Student: What chemical problem does this site on a Planctomycetia transcriptional regulator pose for a minibinder?

The target sequence is: MALTREFIETIKDRADKSPAFRIGLLQEAATAFVTGEPELGRILLRDFVKCTIGFEKLANELGAKSPSVKRMLSAKGNPSSNNLAAIIDILQKQEGVTLDVVTQGKPKPKRSLEKV

The starting binder is: MEKVMEVIKEFGLEIDEIGEKEVILVLKGDKMAIFLHINLENLNESTLERVPENVTEKEKLENKAKWRMAKVLLKDFVKKALQ

A model of the two together, with the target as the first chain:
């Protein structure tokens, strides 16, 4: 049996190879914010940044220091709405996309397992 | 089956079990595992399964994030496997 890979290494390798995967990760992070799960959203952004451009480059784009941006995207972070918006805008531009919010109707009775 | 195995290799995923109608892949996190049930009869019916463990509140948040990322990974996997 091959050596077990760490979860984050698998994610990083796919992110390196697939723009659609990176965009999907960014979409999941944005979804967490608009569904009232901001701690989850910050953690998803943190992991996205770790797997893509890195905190040094993001901080330079934001005009901030890397440790400050890391704190903003921690579970205990409390970035201003302006900082959070700027971070998301930098990341979507890096991916060459513009995120668009769509609505979803009331769900049908759900099952216990998620389908693709 | 041949295409699915190629995508498994490309994605660097660990195989948990190979069955007649499905292949089960595993992503191991800290105190959690996520199983990808790849439906060989209909890839679009593939699913995720989470096996929770006793965890702290901090670990619950990290595991939620892993679950969300695994969902995106499975969608990417199925898309690639259907090419």
């Amino acid at each position: 049996m091959a050596l077990t890979r760490e979860f984050i290494e698998t994610i990083k390798d796919r992110a390196d190879k697939s723009p659609a995967f990176r965009i999907g990760l960014l979409q999941e992070a944005a979804t967490a914010f608009v569904t009232g799960e901001p701690e989850l959203g910050r953690i998803l952004l943190r992991d996205f940044v770790k797997c893509t451009i890195g905190f040094e480059k993001l901080a330079n784009e934001l005009g901030a220091k890397s440790p400050s941006v890391k704190r903003m995207l921690s579970a205990k972070g409390n970035p201003s709405s302006n900082n959070l918006a700027a971070i998301i805008d930098i990341l979507q531009k890096q991916e060459g996309v513009t995120l668009d919010v769509v609505t979803q109707g009331k769900p049908k009775p759900k099952r216990s397992l998620e389908k693709v | 089956m041949e295409k699915v195995m190629e995508v498994i290799k490309e994605f660097g995923l660990e195989i948990d079990e190979i069955g007649e109608k499905e292949v089960i892949l595993v992503l191991k996190g800290d105190k959690m595992a996520i199983f990808l049930h790849i439906n060989l009869e209909n890839l679009n019916e593939s699913t995720l399964e989470r096996v929770p463990e006793n965890v702290t509140e901090k670990e619950k948040l990290e595991n939620k994030a892993k679950w969300r990322m695994a969902k995106v990974l499975l969608k990417d996997f199925v898309k690639k496997a259907l090419q």

Tutor: The binder has to cover a greasy patch while accommodating the charges around it. Its second helix lies across target Phe7, Phe21, Leu25, Leu40 and Leu44, with acidic Glu28, Glu37 and Asp47 and basic Arg14 and Arg46 bordering that patch. Every structure and outcome here is a computed view of the interface, not a laboratory measurement. Each trial alters the parent, meaning the best binder so far.

Student: Tell me what p.Lys9Glu + p.Lys28Arg does to affinity. Lys9 has no lasting target contact, and Lys28 rests against target Thr4.

Tutor: Raises it, by prediction, so this becomes the parent. Glu9 stays free of the target, Arg28 grazes target Glu6 and Phe7, and binder Asp76 loses its hydrogen bond to target Ser18. Arginine may suit the nearby acid, but either substitution could be responsible.

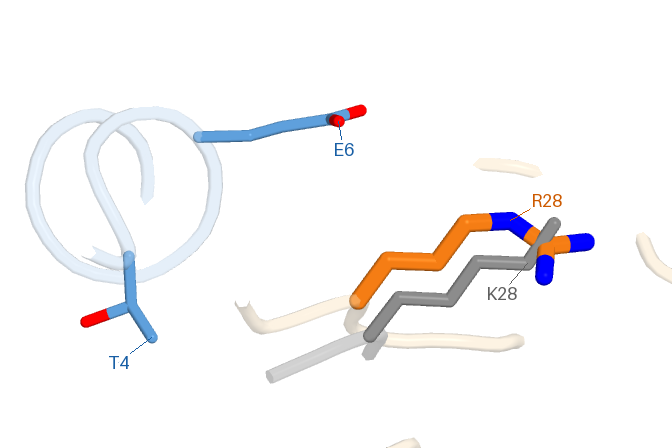
The p.Lys28Arg site, with the old side chain gray, the new one orange, and target Thr4 and Glu6 blue. Each close-up shows one of several predicted models, with close polar atoms joined by dashes; the text counts only contacts that most of the models share.

Student: Is p.Glu14Leu + p.Glu45Arg + p.Leu73Arg stronger or weaker than the parent? Neither loop glutamate has a steady partner, while Leu73 lies against target Arg14 and Phe21.

Tutor: Much weaker, as modelled, with no reliable placement of the binder. A positive charge beside target Arg14 is a plausible cause, though it isn't isolated.

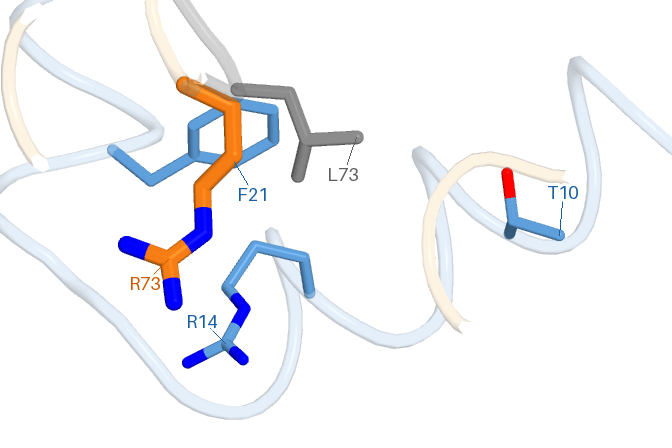
The p.Leu73Arg site with target Thr10, Arg14 and Phe21.

Student: Can I order p.Arg28Ala + p.Lys66Tyr without worrying about losing binding? Arg28 brushes target Glu6 and Phe7, and Lys66 leans on that same phenylalanine.

Tutor: No, predicted binding drops. Ala28 skims target Leu3, Arg5, Glu6 and Phe7, while Tyr66 keeps the phenylalanine contact. Losing the long arginine may contribute.

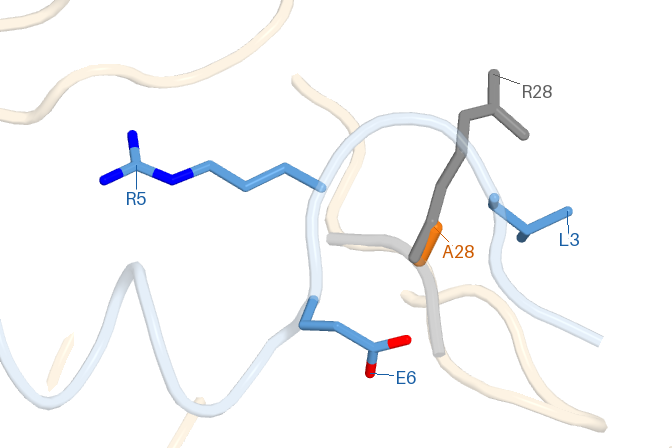
The p.Arg28Ala site with target Leu3, Arg5 and Glu6.

Student: What does p.Arg28Ser alone do, at that strand position beside target Glu6 and Phe7?

Tutor: It lowers predicted affinity. Ser28 lightly touches target Leu3 and Phe7. Binder Asp76 regains target Ser18, but binder Lys64 loses its packing against target Leu40. A short side chain seems a poor replacement for arginine.

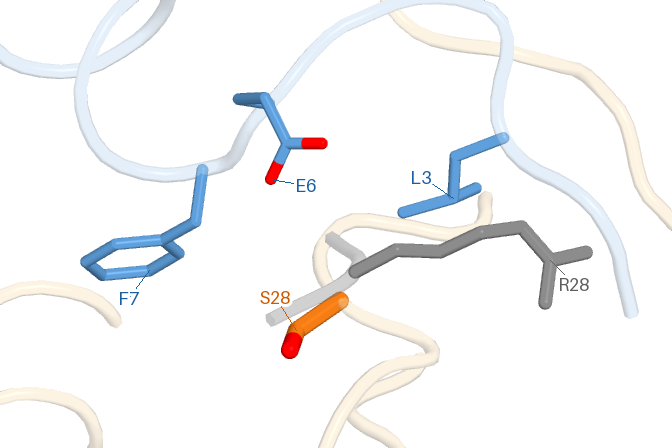
The p.Arg28Ser site with target Leu3, Glu6 and Phe7.

Student: And is p.Arg28Trp, replacing the same lightly touching arginine, stronger or weaker?

Tutor: Far weaker in the prediction, although Trp28 settles against target Thr4. Bulk alone apparently isn't enough. The position may prefer a long, flexible, positive side chain near target Glu6.

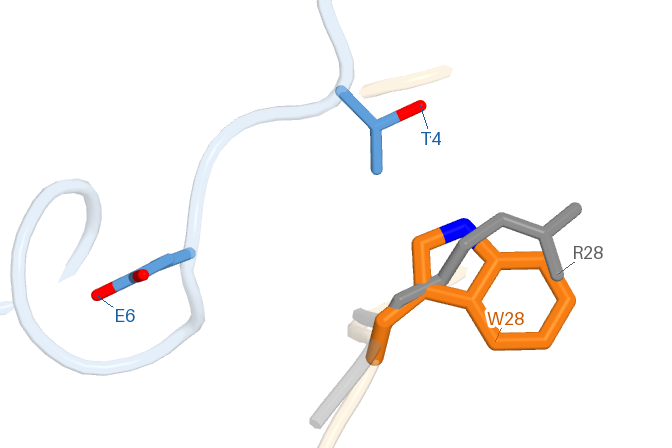
The p.Arg28Trp site with target Thr4 and Glu6.

Student: Can I safely order p.Lys71Tyr + p.Leu73Ile? Lys71 forms a salt bridge with target Glu28 and touches target Glu114, and Leu73 meets target Arg14 and Phe21.

Tutor: No, binding is expected to fall sharply, and no dependable arrangement emerges. Tyrosine removes a charge, and beta-branched isoleucine suits helices less than leucine, so either might hurt.

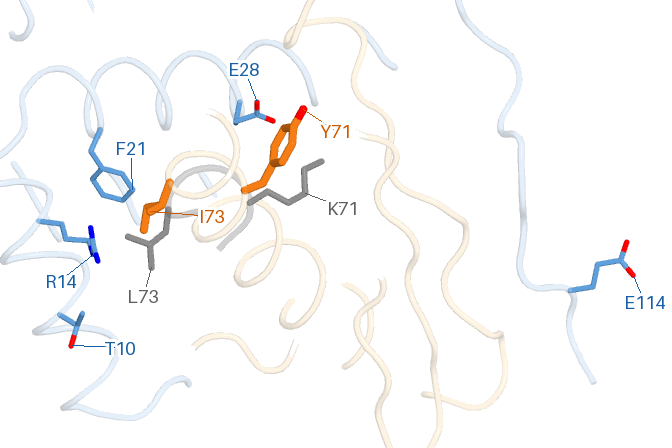
The p.Lys71Tyr + p.Leu73Ile sites with target Arg14, Phe21, Glu28 and Glu114.

Student: Then tell me what p.Lys71Tyr does alone, replacing the partner of target Glu28.

Tutor: It greatly lowers computed affinity, again leaving the placement uncertain. This substitution is enough for a large loss, perhaps because a bulky neutral ring fits badly beside the acids. The isoleucine's own effect remains unknown.

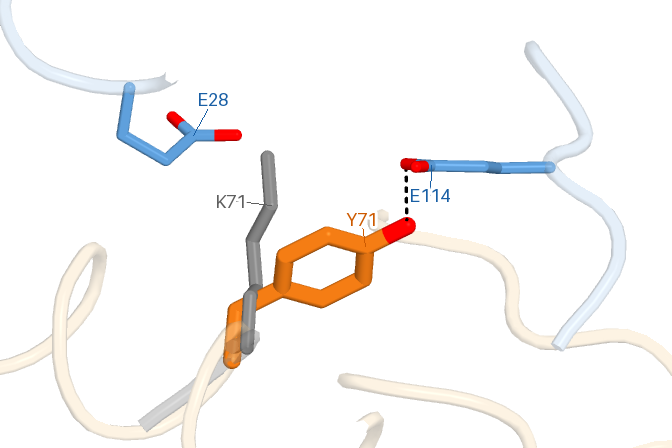
The p.Lys71Tyr site with target Glu28 and Glu114.

Student: Is p.Pro52Ser stronger or weaker? Pro52 sits in the fourth strand without a steady target contact.

Tutor: Much stronger, as predicted, and it becomes the parent. Ser52 has no steady contact either, so its contacts don't explain the gain. Replacing proline frees the backbone and restores an amide hydrogen, which might help the fold. In this parent, binder Arg28 shares a backbone hydrogen bond with target Phe7, and binder Lys71 no longer holds target Glu28.

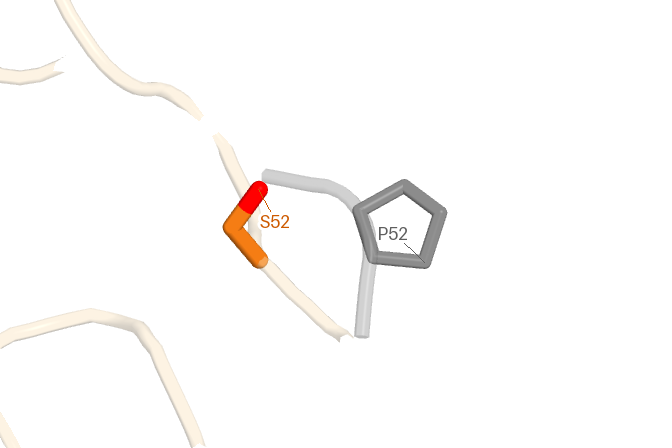
The p.Pro52Ser site, with the old binder laid onto the new pose and no target residue close enough to draw.

Student: Can I order p.Glu45Trp + p.Leu61Met + p.Arg68Lys without losing binding? Glu45 grazes target Val116, and Leu61 contacts target Glu39, Leu40, Ile43 and Ala75. Arg68 bridges target Glu28 and Glu37 while lying over target Leu40 and Leu44.

Tutor: No, expect a drop. Trp45 finds no steady partner, Met61 loses target Ala75, and Lys68 keeps the leucines but neither salt bridge. Arginine's broad charged group may span the acids better than lysine can, though the other substitutions could share the blame.

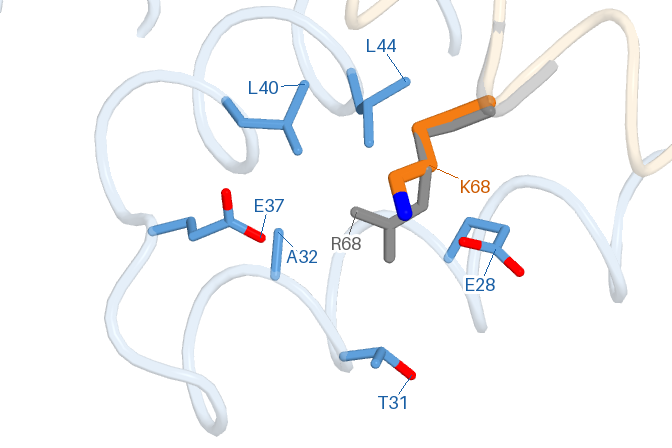
The p.Arg68Lys site with target Glu28, Glu37, Leu40 and Leu44.

Student: Tell me what p.Asn44Glu + p.Met69Gln + p.Lys71Arg does. Of these, only Met69 steadily engages the target, at its Phe7, Ile11, Leu25 and Asp47.

Tutor: It leaves predicted affinity about unchanged, so the parent stays. Gln69 keeps the hydrophobic neighbors, adds target Leu44 and hydrogen bonds to target Asp47. Arg71 pairs with target Glu28, and Glu44 has no partner. Losing the backbone bond between binder Arg28 and target Phe7 may offset these additions.

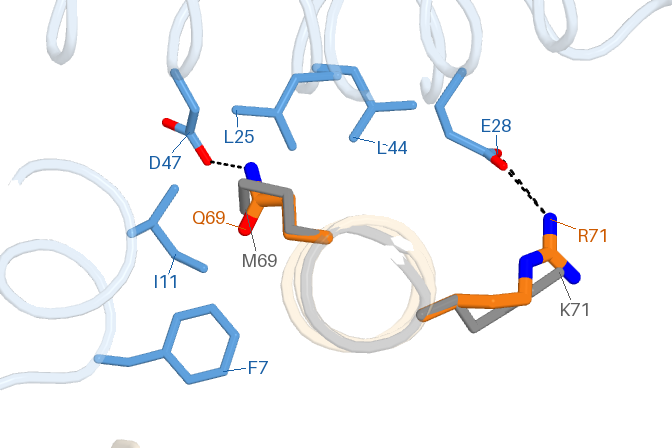
The p.Met69Gln + p.Lys71Arg sites with target Phe7, Glu28, Leu44 and Asp47.

Student: Is p.Lys71Arg alone, replacing that unengaged lysine, stronger or weaker?

Tutor: Neither, it is modelled about on par. Arg71 makes no lasting contact here, though binder Asp76 bonds to target Ser18. Keeping the positive charge seems tolerated, without guaranteeing a salt bridge.

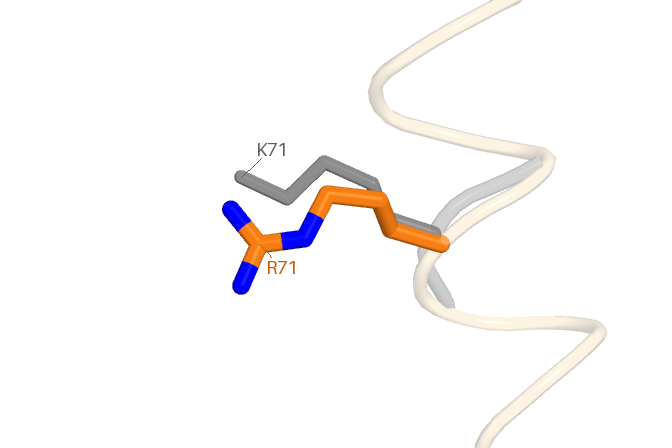
The p.Lys71Arg site, with no target residue near enough to show.

Student: Could I order p.Glu14Lys + p.Arg68Glu + p.Ala70Leu without worry? Glu14 brushes target Thr4, Arg68 holds target Glu28 and Glu37, and Ala70 just reaches target Phe7.

Tutor: No, computed binding falls. Lys14 skims target Leu3 and Leu70 presses against target Phe7, but Glu68 puts a negative charge beside target Glu28. The binder shifts and loses backbone hydrogen bonds to target Arg5 and Phe7. Trading salt bridges for repulsion is a likely cause, although it isn't tested alone.

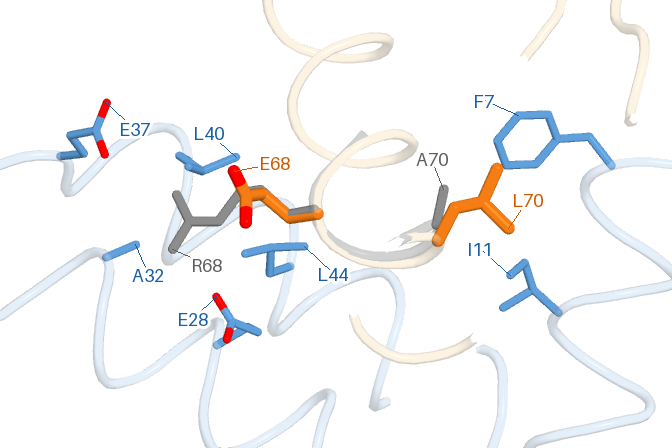
The p.Arg68Glu + p.Ala70Leu sites with target Phe7, Glu28, Glu37 and Leu44.

Student: What does p.Met69Gln + p.Leu82Lys do to affinity? Met69 sits among target Phe7, Ile11, Leu25 and Asp47, while Leu82 has no steady target contact.

Tutor: The prediction is essentially unchanged. Gln69 bonds to target Asp47 and exchanges target Ile11 for Leu44, and Lys82 stays unengaged. The hydrogen bond may just repay the cost of burying a polar amide.

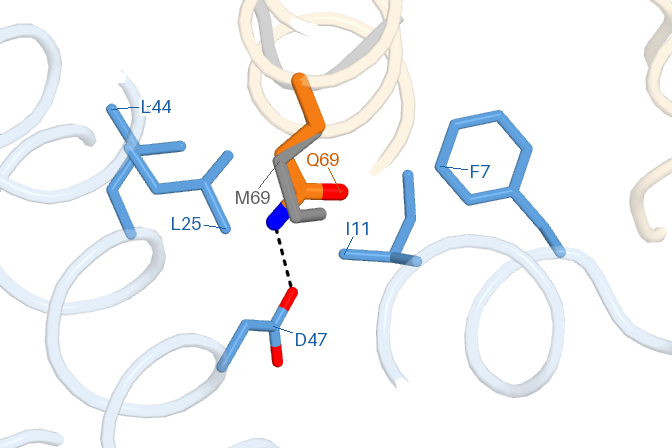
The p.Met69Gln site with target Phe7, Ile11, Leu25, Leu44 and Asp47.

Student: Is p.Leu43Pro + p.Met69Gln stronger or weaker? It replaces the same methionine and a loop leucine with no regular target partner.

Tutor: Neither, by prediction. Pro43 stays unengaged and Gln69 again bonds to target Asp47. Binder Ile34 now meets target Phe7, while backbone bonds to target Arg5 and Phe7 disappear, so gains and losses may cancel.

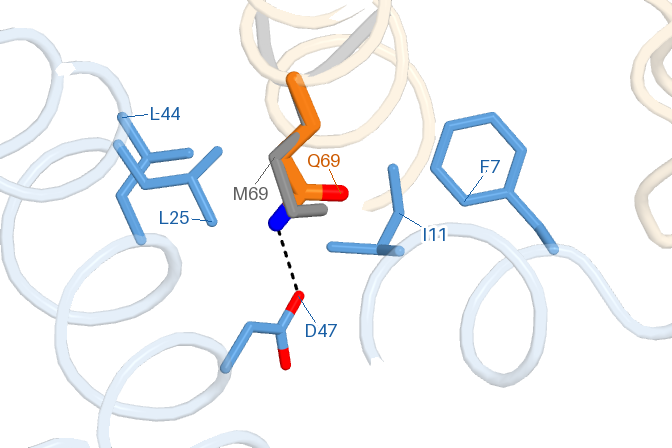
The p.Met69Gln substitution among target Phe7, Ile11, Leu25, Leu44 and Asp47.

Student: Can I order p.Glu14Arg without losing binding? That loop glutamate only grazes target Thr4.

Tutor: Yes, predicted binding holds steady. Arg14 forms a salt bridge with target Glu6, but binder Phe11 and Gly12 lose their backbone hydrogen bonds to target Arg5, possibly an even trade.

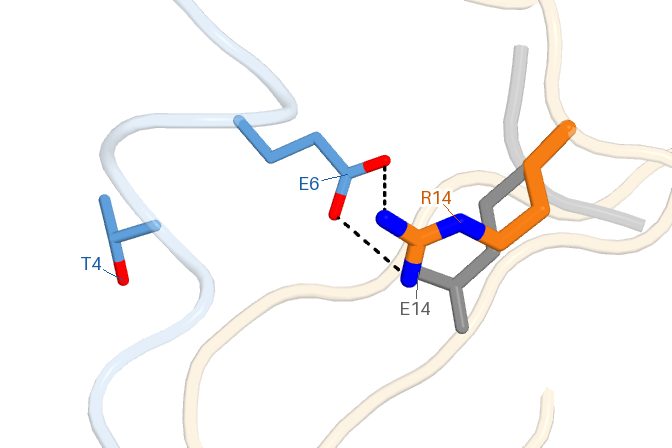
The p.Glu14Arg site with target Thr4 and Glu6.

Student: Tell me what p.Glu17Asp does. Glu17, in the first strand, has no persistent target contact.

Tutor: It leaves modelled affinity about the same. Asp17 has none either, and shortening an unengaged acid probably matters little.

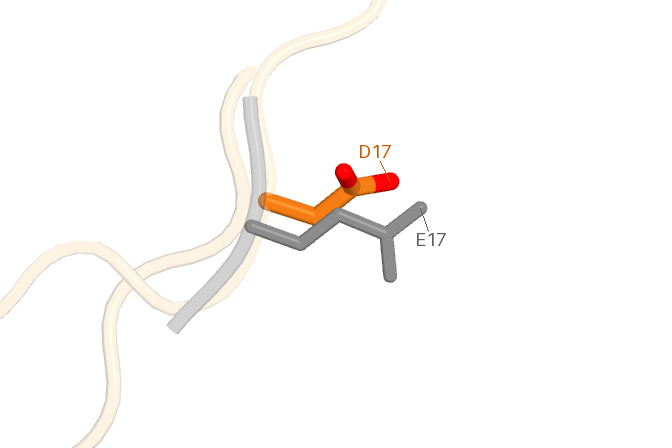
The p.Glu17Asp site, with no target residue close enough to draw.

Student: Is p.Arg50Leu + p.Met69Gln + p.Lys71Arg stronger or weaker? Arg50, in the fourth strand, and Lys71 lack steady target partners, and Met69 contacts target Phe7, Ile11, Leu25 and Asp47.

Tutor: Stronger, as predicted, and all three are kept. Gln69 bonds to target Asp47, Arg71 pairs with target Glu28, and Leu50 makes no steady contact. The two helix substitutions give no gain alongside p.Asn44Glu, which hints that Leu50 helps, perhaps through the fold. It is never tried alone, so the combination may be what counts.

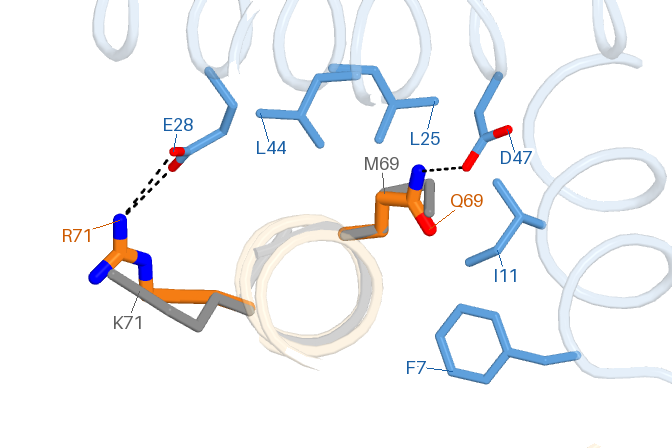
The p.Met69Gln + p.Lys71Arg sites with target Phe7, Leu25, Glu28, Leu44 and Asp47.

Student: Which design is best overall?

Tutor: That one, with predicted binding far better than the start. It carries p.Lys9Glu + p.Lys28Arg + p.Arg50Leu + p.Pro52Ser + p.Met69Gln + p.Lys71Arg.

Its sequence is: MEKVMEVIEEFGLEIDEIGEKEVILVLRGDKMAIFLHINLENLNESTLELVSENVTEKEKLENKAKWRQARVLLKDFVKKALQ

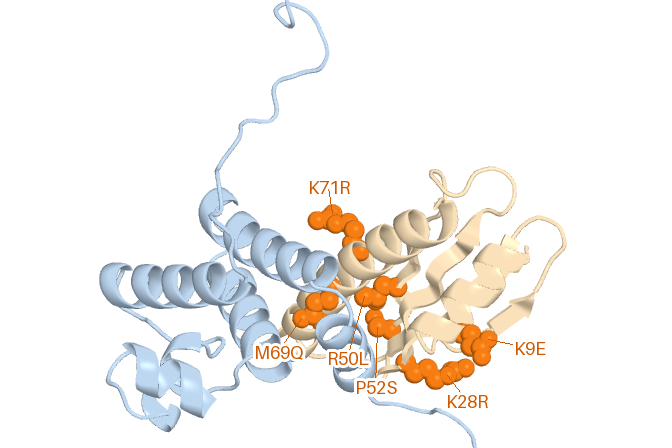
The whole final complex, with the target pale blue, the binder pale orange, and side chains that differ from the start as orange spheres.

Student: So what does this target want from a binder?

Tutor: The predictions favor a helix with a nonpolar face and matching charges at its edges. Binder Leu61, Ala65, Val72 and Leu73 cover target Leu40, Ile43, Leu44, Leu25 and Phe21, while binder Leu27, Lys66 and Ala70 surround target Phe7. Binder Lys64, Arg68 and Arg71 meet the target's Glu37 and Glu28. Binder Glu10 and Asp76 pair with target Arg14, and binder Glu62 with target Arg46. Many of these positions are never varied, so their roles rest on modelled contacts alone.

Among the binder positions that are varied, the predictions favor arginine at 28 and probably 68, lysine or arginine at 71, and methionine or glutamine at 69. Away from the interface, they strongly favor serine over proline at 52, and possibly leucine at 50. They disfavor small residues or tryptophan at 28 and tyrosine at 71. With less certainty, since other substitutions come along, they also argue against lysine or glutamate at 68 and arginine at 73.